Client: Which surface does this antibody Fv cover on its target, a DUF3221 domain-containing protein from Alkalibacillus?

Target sequence: MKKVIVFMIITVPLSGCGQSNQNVEDVQKVHEGTIVDKRERHDGTLQFLLVSNVEEEEIQDKSEEELISLAQDEDGAYYSVNDEKFDELSIGQKVEVIWNGNQEESNPPQRMADMIETISNP

Starting Fv: VH: EVQLQQPGPVLVKPGASVRMSCKASGYTFTSGVMNWVKQSHGKSLEWIGIIRPSRGTTKYNQKFKGKATLTVDTSSSTAYMELNSLTSEDSAVYYCTRTEYSKPGFTESMYWGQGTSVTVSS VL: DVVLTQTPLSLPVNIGDQASISCKSTKSSEDDYGDNYLDWYLQKPGQSPQLLIYLASKRYSGVPDRFSGSGSGTDFTLKISRVEAEDLGVYYCFQYLETSTFGSGTKLEIK

A model of the two together, with the target as the first chain:
């Protein structure tokens, strides 16, 4: 019997990201998926594209446009990360991303990753 | 707190080369990118190029390919620009600048050096 | 190949006037997600440039609300609702979507 768990929205503060002045008892969001692409923008920002419900075999040989379309269909989002974390991540990894609910309203949306935990490697 | 220290004015002869520094402090030098900008007296600003200190990778404005060379020394947190084969057209103030983005294009903070004035005497 | 043309090149004003500066680009600043990669800078005499507006319309930290940016695609405007003495200098637009390019500059000066 557990509706209580539903009310226990994960409000765990992130560790390893940002300044937690006061607290970050705000709602935190969780996104689990496969890293399907990584990119560097002209302004120097680094992102990866995370898509739920796909496996590494489903992303092989796809163009960037096809991967973006897949992300639009399958709960995808871009996540910004720092240099060190970008170098540690690989296309095909399954990860769990914690983010703070702020996003750009593009499709796929664009978010900042507060914490990333690897679930499996390709 | 973040500071980008650039050397004072230099006077050089035509045909020579000059290498100028941009010493960074107050942030993690290997996080993000550094841009270089030229301003000739009485003229607009021109973007020269960008370097990512963590990898040493560069991208140049086509106008400055072969003229400018961007490098870094991560052990001293210093970015460098070398200009070769100097002519009077190279007389300008040269700025280094760093932008920190939270997401692509979303400027969290921006810092500029004070500029190095280069005069190529004929 | 991207060119940013600002008008006017010189804008004489009295303190307290409204000022409006145009920036037109030969290529769109807009990415596939609707964000316009266009900044506005002010360079006061003897100083380094300082950021006023990023992503066409967002004010940088500490910039007074009398500065506003608008526009999309290839056409952008910076407005100053009431010019103050510290606003004098040269204004530049800057596009950074695929290449980085400064506009020609607009000098805001007292009549």
């Amino acid at each position: 019997m557990k509706k209580v768990i539903v009310f226990m929205i994960i409000t765990v503060p992130l560790s390893g990201c940002g300044q937690s002045n006061q607290n970050v008892e705000d709602v935190q969001k969780v996104h689990e998926g496969t890293i399907v692409d990584k990119r560097e923008r002209h302004d120097g920002t680094l992102q990866f594209l995370l898509v739920s419900n796909v496996e590494e075999e489903e992303i092989q040989d796809k163009s960037e446009e096809e991967l973006i379309s897949l992300a639009q269909d399958e709960d995808g989002a871009y996540y910004s990360v720092n240099d060190e974390k970008f170098d540690e991540l690989s296309i095909g990894q399954k990860v769990e991303v914690i983010w703070n609910g702020n996003q750009e309203e593009s499709n796929p949306p664009q978010r900042m990753a507060d914490m990333i935990e690897t679930i499996s490697n390709p | 707190e973040v500071q980008l220290q650039q050397p004072g004015p230099v006077l050089v002869k035509p045909g020579a080369s000059v290498r100028m520094s941009c010493k960074a402090s107050g942030y993690t030098f290997t996080s993000g990118v550094m841009n270089w900008v030229k301003q000739s007296h009485g003229k607009s600003l021109e973007w020269i190029g960008i370097i990512r200190p963590s990898r040493g990778t560069t991208k140049y404005n086509q106008k400055f390919k072969g003229k400018a060379t961007l490098t870094v020394d991560t052990s001293s947190s210093t970015a460098y620009m070398e200009l070769n084969s100097l002519t009077s057209e190279d007389s300008a103030v040269y700025y280094c600048t760093r932008t920190e983005y939270s997401k692509p294009g979303f400027t969290e903070s921006m810092y500029w050096g004070q500029g190095t004035s280069v005069t190529v005497s004929s | 190949d991207v060119v940013l043309t600002q008008t006017p090149l010189s804008l004489p004003v009295n303190i307290g006037d409204q000022a409006s500066i145009s920036c037109k680009s030969t290529k769109s600043s807009e990415d596939d997600y609707g964000d316009n990669y266009l900044d506005w800078y002010l360079q006061k005499p003897g100083q380094s440039p300082q950021l006023l507006i990023y992503l066409a319309s967002k004010r940088y930290s500490g910039v007074p609300d009398r500065f506003s940016g608008s526009g999309s695609g290839t056409d952008f405007t910076l407005k100053i609702s009431r010019v103050e003495a510290e606003d004098l200098g040269v204004y530049y637009c800057f596009q950074y979507l695929e290449t980085s390019t400064f506009g020609s500059g607009t000098k805001l000066e007292i009549k």

Consultant: It mainly covers the strands and turn from target Glu40 to Gln47, and an acidic helix carrying target Asp83 and Asp87. Numbering runs sequentially along each chain. All structures and binding effects here are a model's predictions, presumably sensible but not measured.

Client: What does light p.Tyr96Leu do in CDR-L3?

Consultant: It is computed to be favorable, and the mutant becomes the parent sequence. Leucine lies against target Asp43, as tyrosine does, while heavy Lys59 and light Glu98 lose hydrogen bonds to target His42. A smaller nonpolar side chain may fit better, but the contacts don't explain the gain.

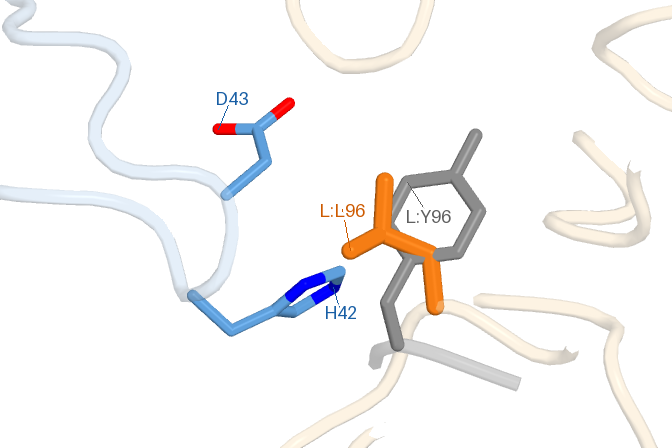
Light p.Tyr96Leu beside target His42 and Asp43, with the old side chain gray, the new one orange and the target's residues blue. Only one of the repeated predictions is pictured each time, with dashes for its possible hydrogen bonds; the text goes by what most predictions agree on, which may be fewer bonds.

Client: And heavy p.Ser31Arg / light p.Tyr37Phe / light p.Leu97Ser, in CDR-H1, L1 and L3?

Consultant: That mutant underperforms badly in silico. Heavy Ser31 only grazes target Asn82 and Asp83, whereas arginine rests on Asn82 and pairs with target Glu84. Both light positions stay marginal, and heavy Val33 loses contact with target Gly44.

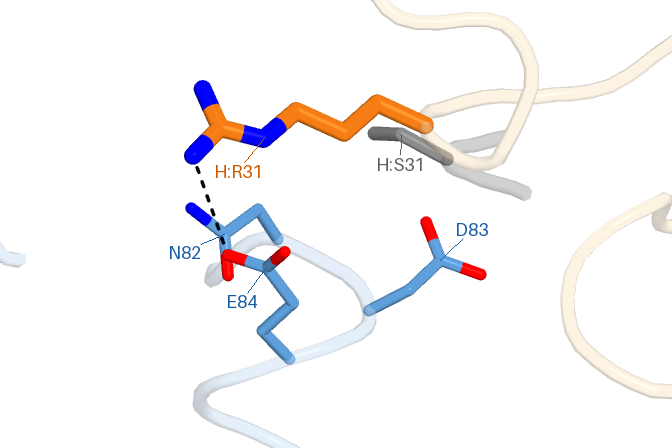
Heavy p.Ser31Arg with target Asn82, Asp83 and Glu84.

Client: What about heavy p.Ser31Arg alone?

Consultant: It is predicted to bind more weakly than the parent sequence. The salt bridge to target Glu84 forms again, but heavy Val33 leaves target Gly44 and heavy Phe106 leaves target Glu104, which may outweigh it. The triple's larger drop suggests that its light mutations add a cost there.

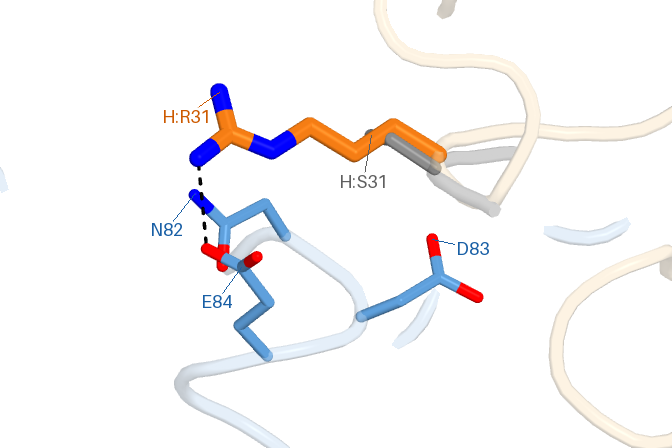
Heavy p.Ser31Arg near target Asn82, Asp83 and Glu84.

Client: How does heavy p.Val33His fare in CDR-H1?

Consultant: It is computed to be strongly unfavorable. Valine sits against target Gly44, and the mutant cannot be placed reliably. A larger, polar ring probably fits poorly so near the target's backbone.

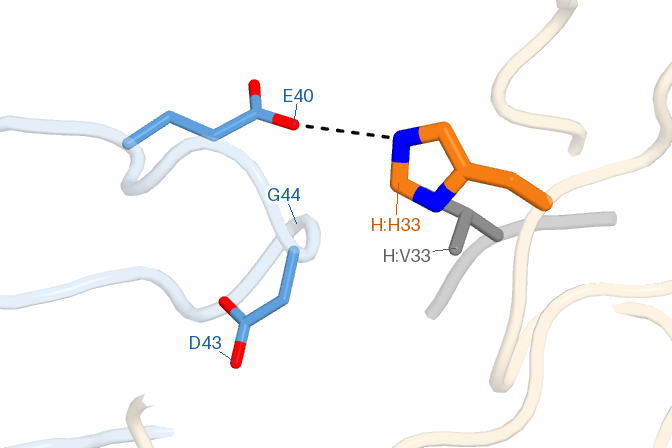
Heavy p.Val33His with target Glu40, Asp43 and Gly44.

Client: And heavy p.Tyr101Arg, in CDR-H3?

Consultant: Predicted binding is much weaker. Arginine keeps tyrosine's packing against target Asp43, adding a salt bridge and a hydrogen bond to its backbone. Light Leu97 gains contact with target His42, while heavy Phe106 loses target Glu104. These changes don't account for so large a drop.

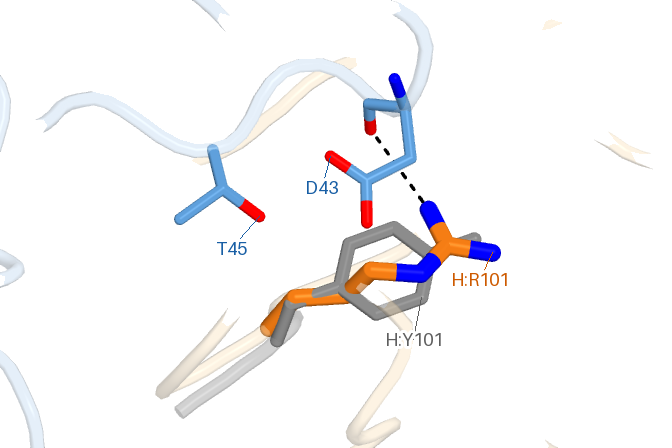
Heavy p.Tyr101Arg with target Asp43 and Thr45.

Client: What happens with heavy p.Arg55Trp, in CDR-H2?

Consultant: It underperforms by a wide margin in silico. Arginine lies against target Phe86 and forms a salt bridge with target Asp87, while the mutant's placement is uncertain. Tryptophan lacks the positive charge that this acidic helix presumably favors.

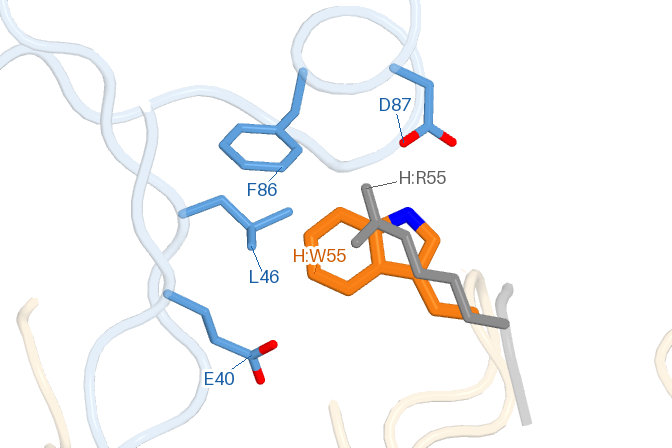
Heavy p.Arg55Trp laid onto the parent sequence's pose, with target Glu40, Leu46, Phe86 and Asp87.

Client: How about heavy p.Ser102Glu / light p.Tyr33Asn / light p.Leu97Ile, in CDR-H3, L1 and L3?

Consultant: The combination is computed to be very unfavorable, and no dependable pose emerges. In the parent sequence, light Tyr33 hydrogen-bonds to target Arg39 and rests on target Tyr78 and Ser106; the other two positions make only glancing contact. Losing the ring or adding acid near an acidic target could hurt, but the effects can't be separated.

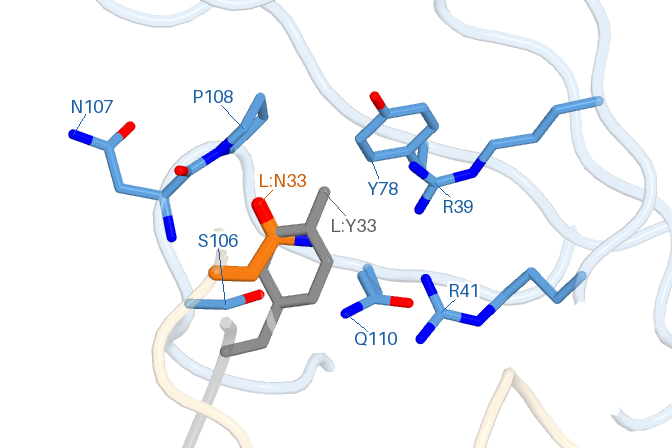
Light p.Tyr33Asn with target residues including Arg39, Tyr78 and Ser106.

Client: What does heavy p.Thr30Gln do in CDR-H1?

Consultant: It underperforms in silico. Threonine and the longer glutamine both merely brush target Asp83, so the contacts offer no explanation.

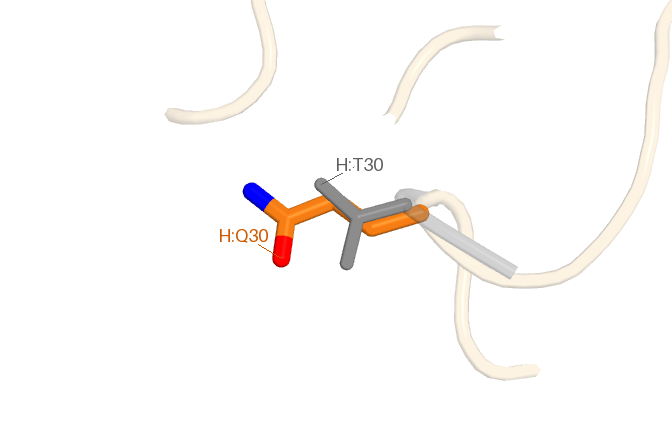
Heavy p.Thr30Gln, with no target residue close enough to be drawn.

Client: And heavy p.Tyr101Arg / heavy p.Ser102Leu / light p.Tyr37Phe, in CDR-H3 and L1?

Consultant: This mutant is predicted to bind more tightly and becomes the parent sequence. Heavy Arg101 adds a salt bridge to target Asp43, and its backbone hydrogen-bonds to target Thr45. Two marginal positions now pack: heavy Leu102 against target Val81 and Met112, and light Phe37 against target Arg41, His42 and Asp43.

Heavy Pro104 gives up target Arg41 and Gln47 for Gln103 and Arg111, heavy Lys103 loses its salt bridge to target Glu104, and heavy Glu100 nears the like-charged target Asp83. The added nonpolar packing may outweigh those costs. No mutation earns the credit individually, and since the arginine underperforms alone, context appears to matter.

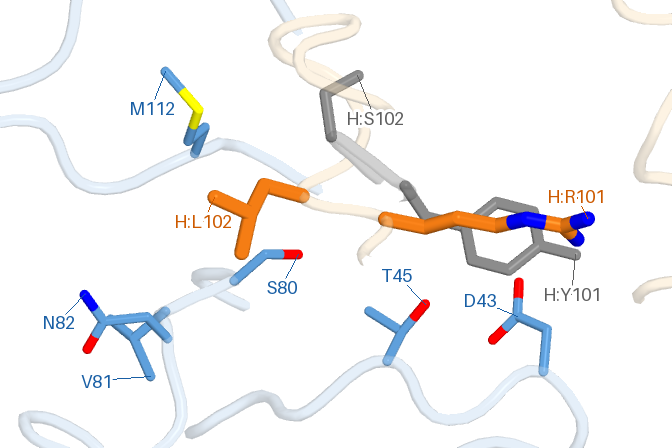
Heavy p.Tyr101Arg / heavy p.Ser102Leu with target residues including Asp43, Thr45, Val81 and Met112.

Client: How does light p.Leu96His fare in CDR-L3?

Consultant: It is predicted to bind far more weakly. Leucine nestles against target His42 and Asp43, which histidine only skims. Heavy Lys59 regains target His42, but heavy Arg55 loses target Phe86 and heavy Leu102 loses target Val81. An aliphatic side chain seems to fit this turn better than a polar ring.

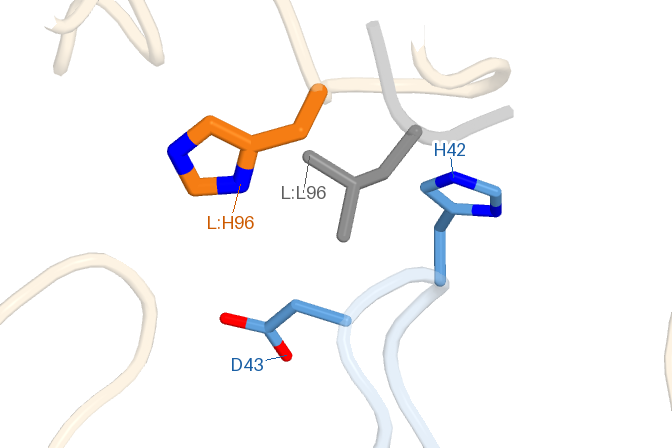
Light p.Leu96His with target His42 and Asp43.

Client: What about light p.Asp35Phe, in CDR-L1?

Consultant: It is computed to be highly unfavorable. Aspartate's salt bridge to target Arg41 gives way to ring contacts with target Glu104, Ser106 and Gln110. Heavy Arg101 also loses its bridge to target Asp43, and light Tyr33 its hydrogen bond to target Glu64. Packing against a polar surface apparently cannot replace those pairings.

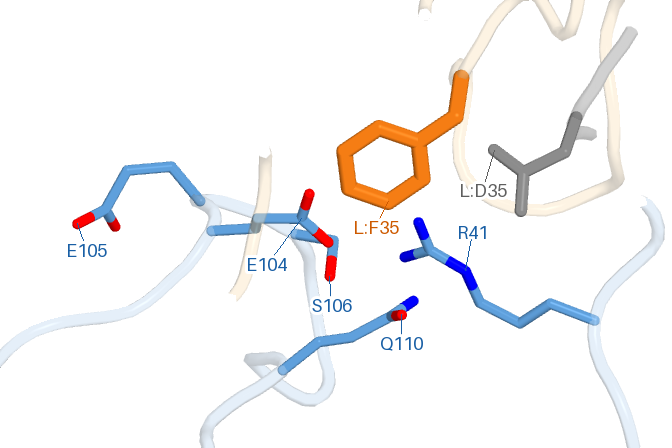
Light p.Asp35Phe with target residues including Arg41, Glu104, Ser106 and Gln110.

Client: And heavy p.Ser31His / heavy p.Phe106Asn / light p.Leu96Tyr, in CDR-H1, H3 and L3?

Consultant: The mutant underperforms in silico. Heavy His31 settles against target Asn82, and heavy position 106 has no consistent contact either way. Light Tyr96 keeps target Asp43 but lacks leucine's packing with target His42. That fits the earlier preference for leucine, though any of the three could contribute.

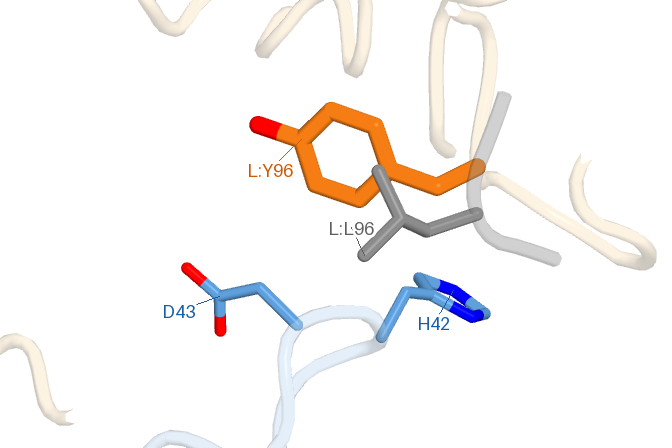
Light p.Leu96Tyr with target His42 and Asp43.

Client: What happens with heavy p.Lys103Tyr, in CDR-H3?

Consultant: It outperforms in silico and becomes the parent sequence. Lysine sits near the like-charged target Arg41. Tyrosine keeps the backbone hydrogen bond to target Ser80 and leans on target Thr45, so it probably trades repulsion for packing.

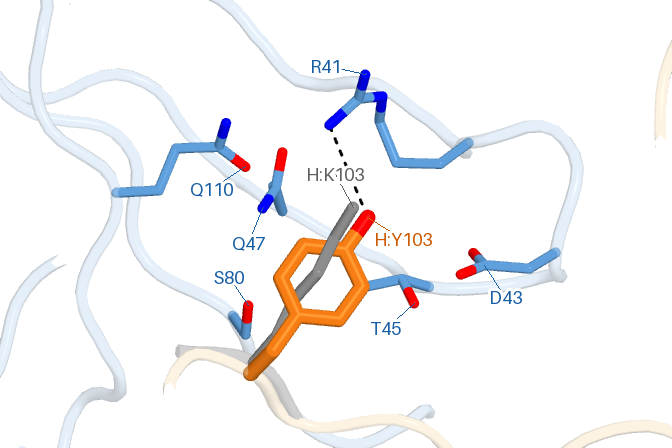
Heavy p.Lys103Tyr with target residues including Arg41, Thr45 and Ser80.

Client: And heavy p.Ser54Arg, in CDR-H2?

Consultant: It is computed to be about neutral, so the parent sequence stays. Arginine gains a salt bridge to target Asp87 but loses serine's hydrogen bond to target Asp83, and heavy Arg55 leaves target Phe86. The changes plausibly cancel.

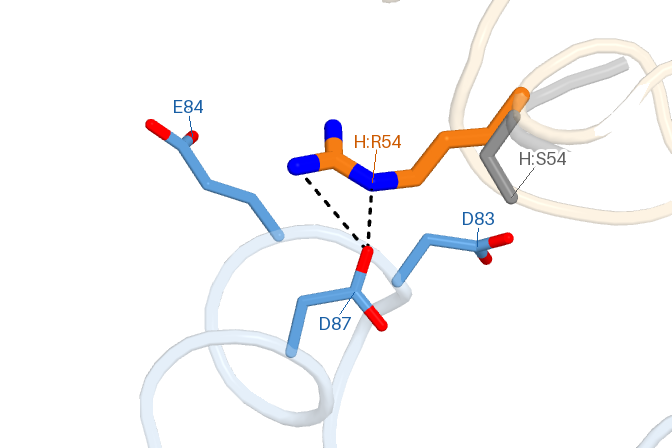
Heavy p.Ser54Arg with target Asp83, Glu84 and Asp87.

Client: Which design comes out best overall?

Consultant: It carries heavy p.Tyr101Arg / heavy p.Ser102Leu / heavy p.Lys103Tyr / light p.Tyr37Phe / light p.Tyr96Leu. It is predicted to bind far more tightly than the start, with a confidently modelled interface.

Final Fv: VH: EVQLQQPGPVLVKPGASVRMSCKASGYTFTSGVMNWVKQSHGKSLEWIGIIRPSRGTTKYNQKFKGKATLTVDTSSSTAYMELNSLTSEDSAVYYCTRTERLYPGFTESMYWGQGTSVTVSS VL: DVVLTQTPLSLPVNIGDQASISCKSTKSSEDDYGDNFLDWYLQKPGQSPQLLIYLASKRYSGVPDRFSGSGSGTDFTLKISRVEAEDLGVYYCFQLLETSTFGSGTKLEIK

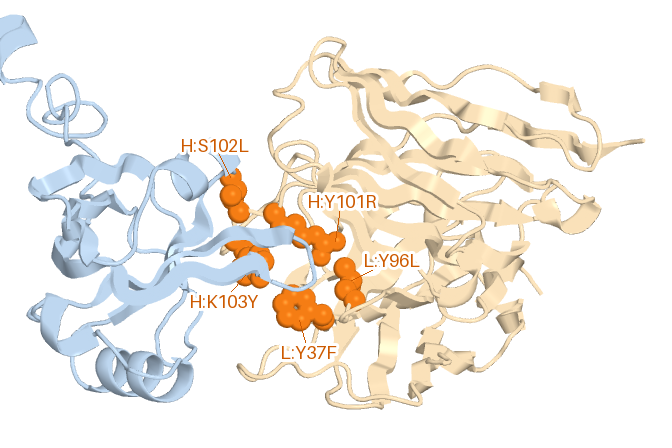
The whole final complex, with the target pale blue, the binder pale orange and side chains that differ from the start as orange spheres.

Client: So what does this target want from a binder?

Consultant: The predictions favor locally matched charges: heavy Arg52 against target Glu40 and Asp83, heavy Arg55 against target Asp87, and light Asp31 and Asp35 against target Arg41. They also favor uncharged packing around the turn, from light Leu96 and heavy Tyr103. Heavy Arg101, heavy Leu102 and light Phe37 are favored as a set, combining a salt bridge to target Asp43 with nonpolar contacts.

They argue against replacing the paired charges at heavy 55 or light 35 with aromatics, and against histidine at heavy 33 or light 96. Light Tyr33 seems worth keeping, though its role is not isolated. A new salt bridge alone is no guarantee: single arginines at heavy 31, 54 and 101 each form one without improving predicted binding.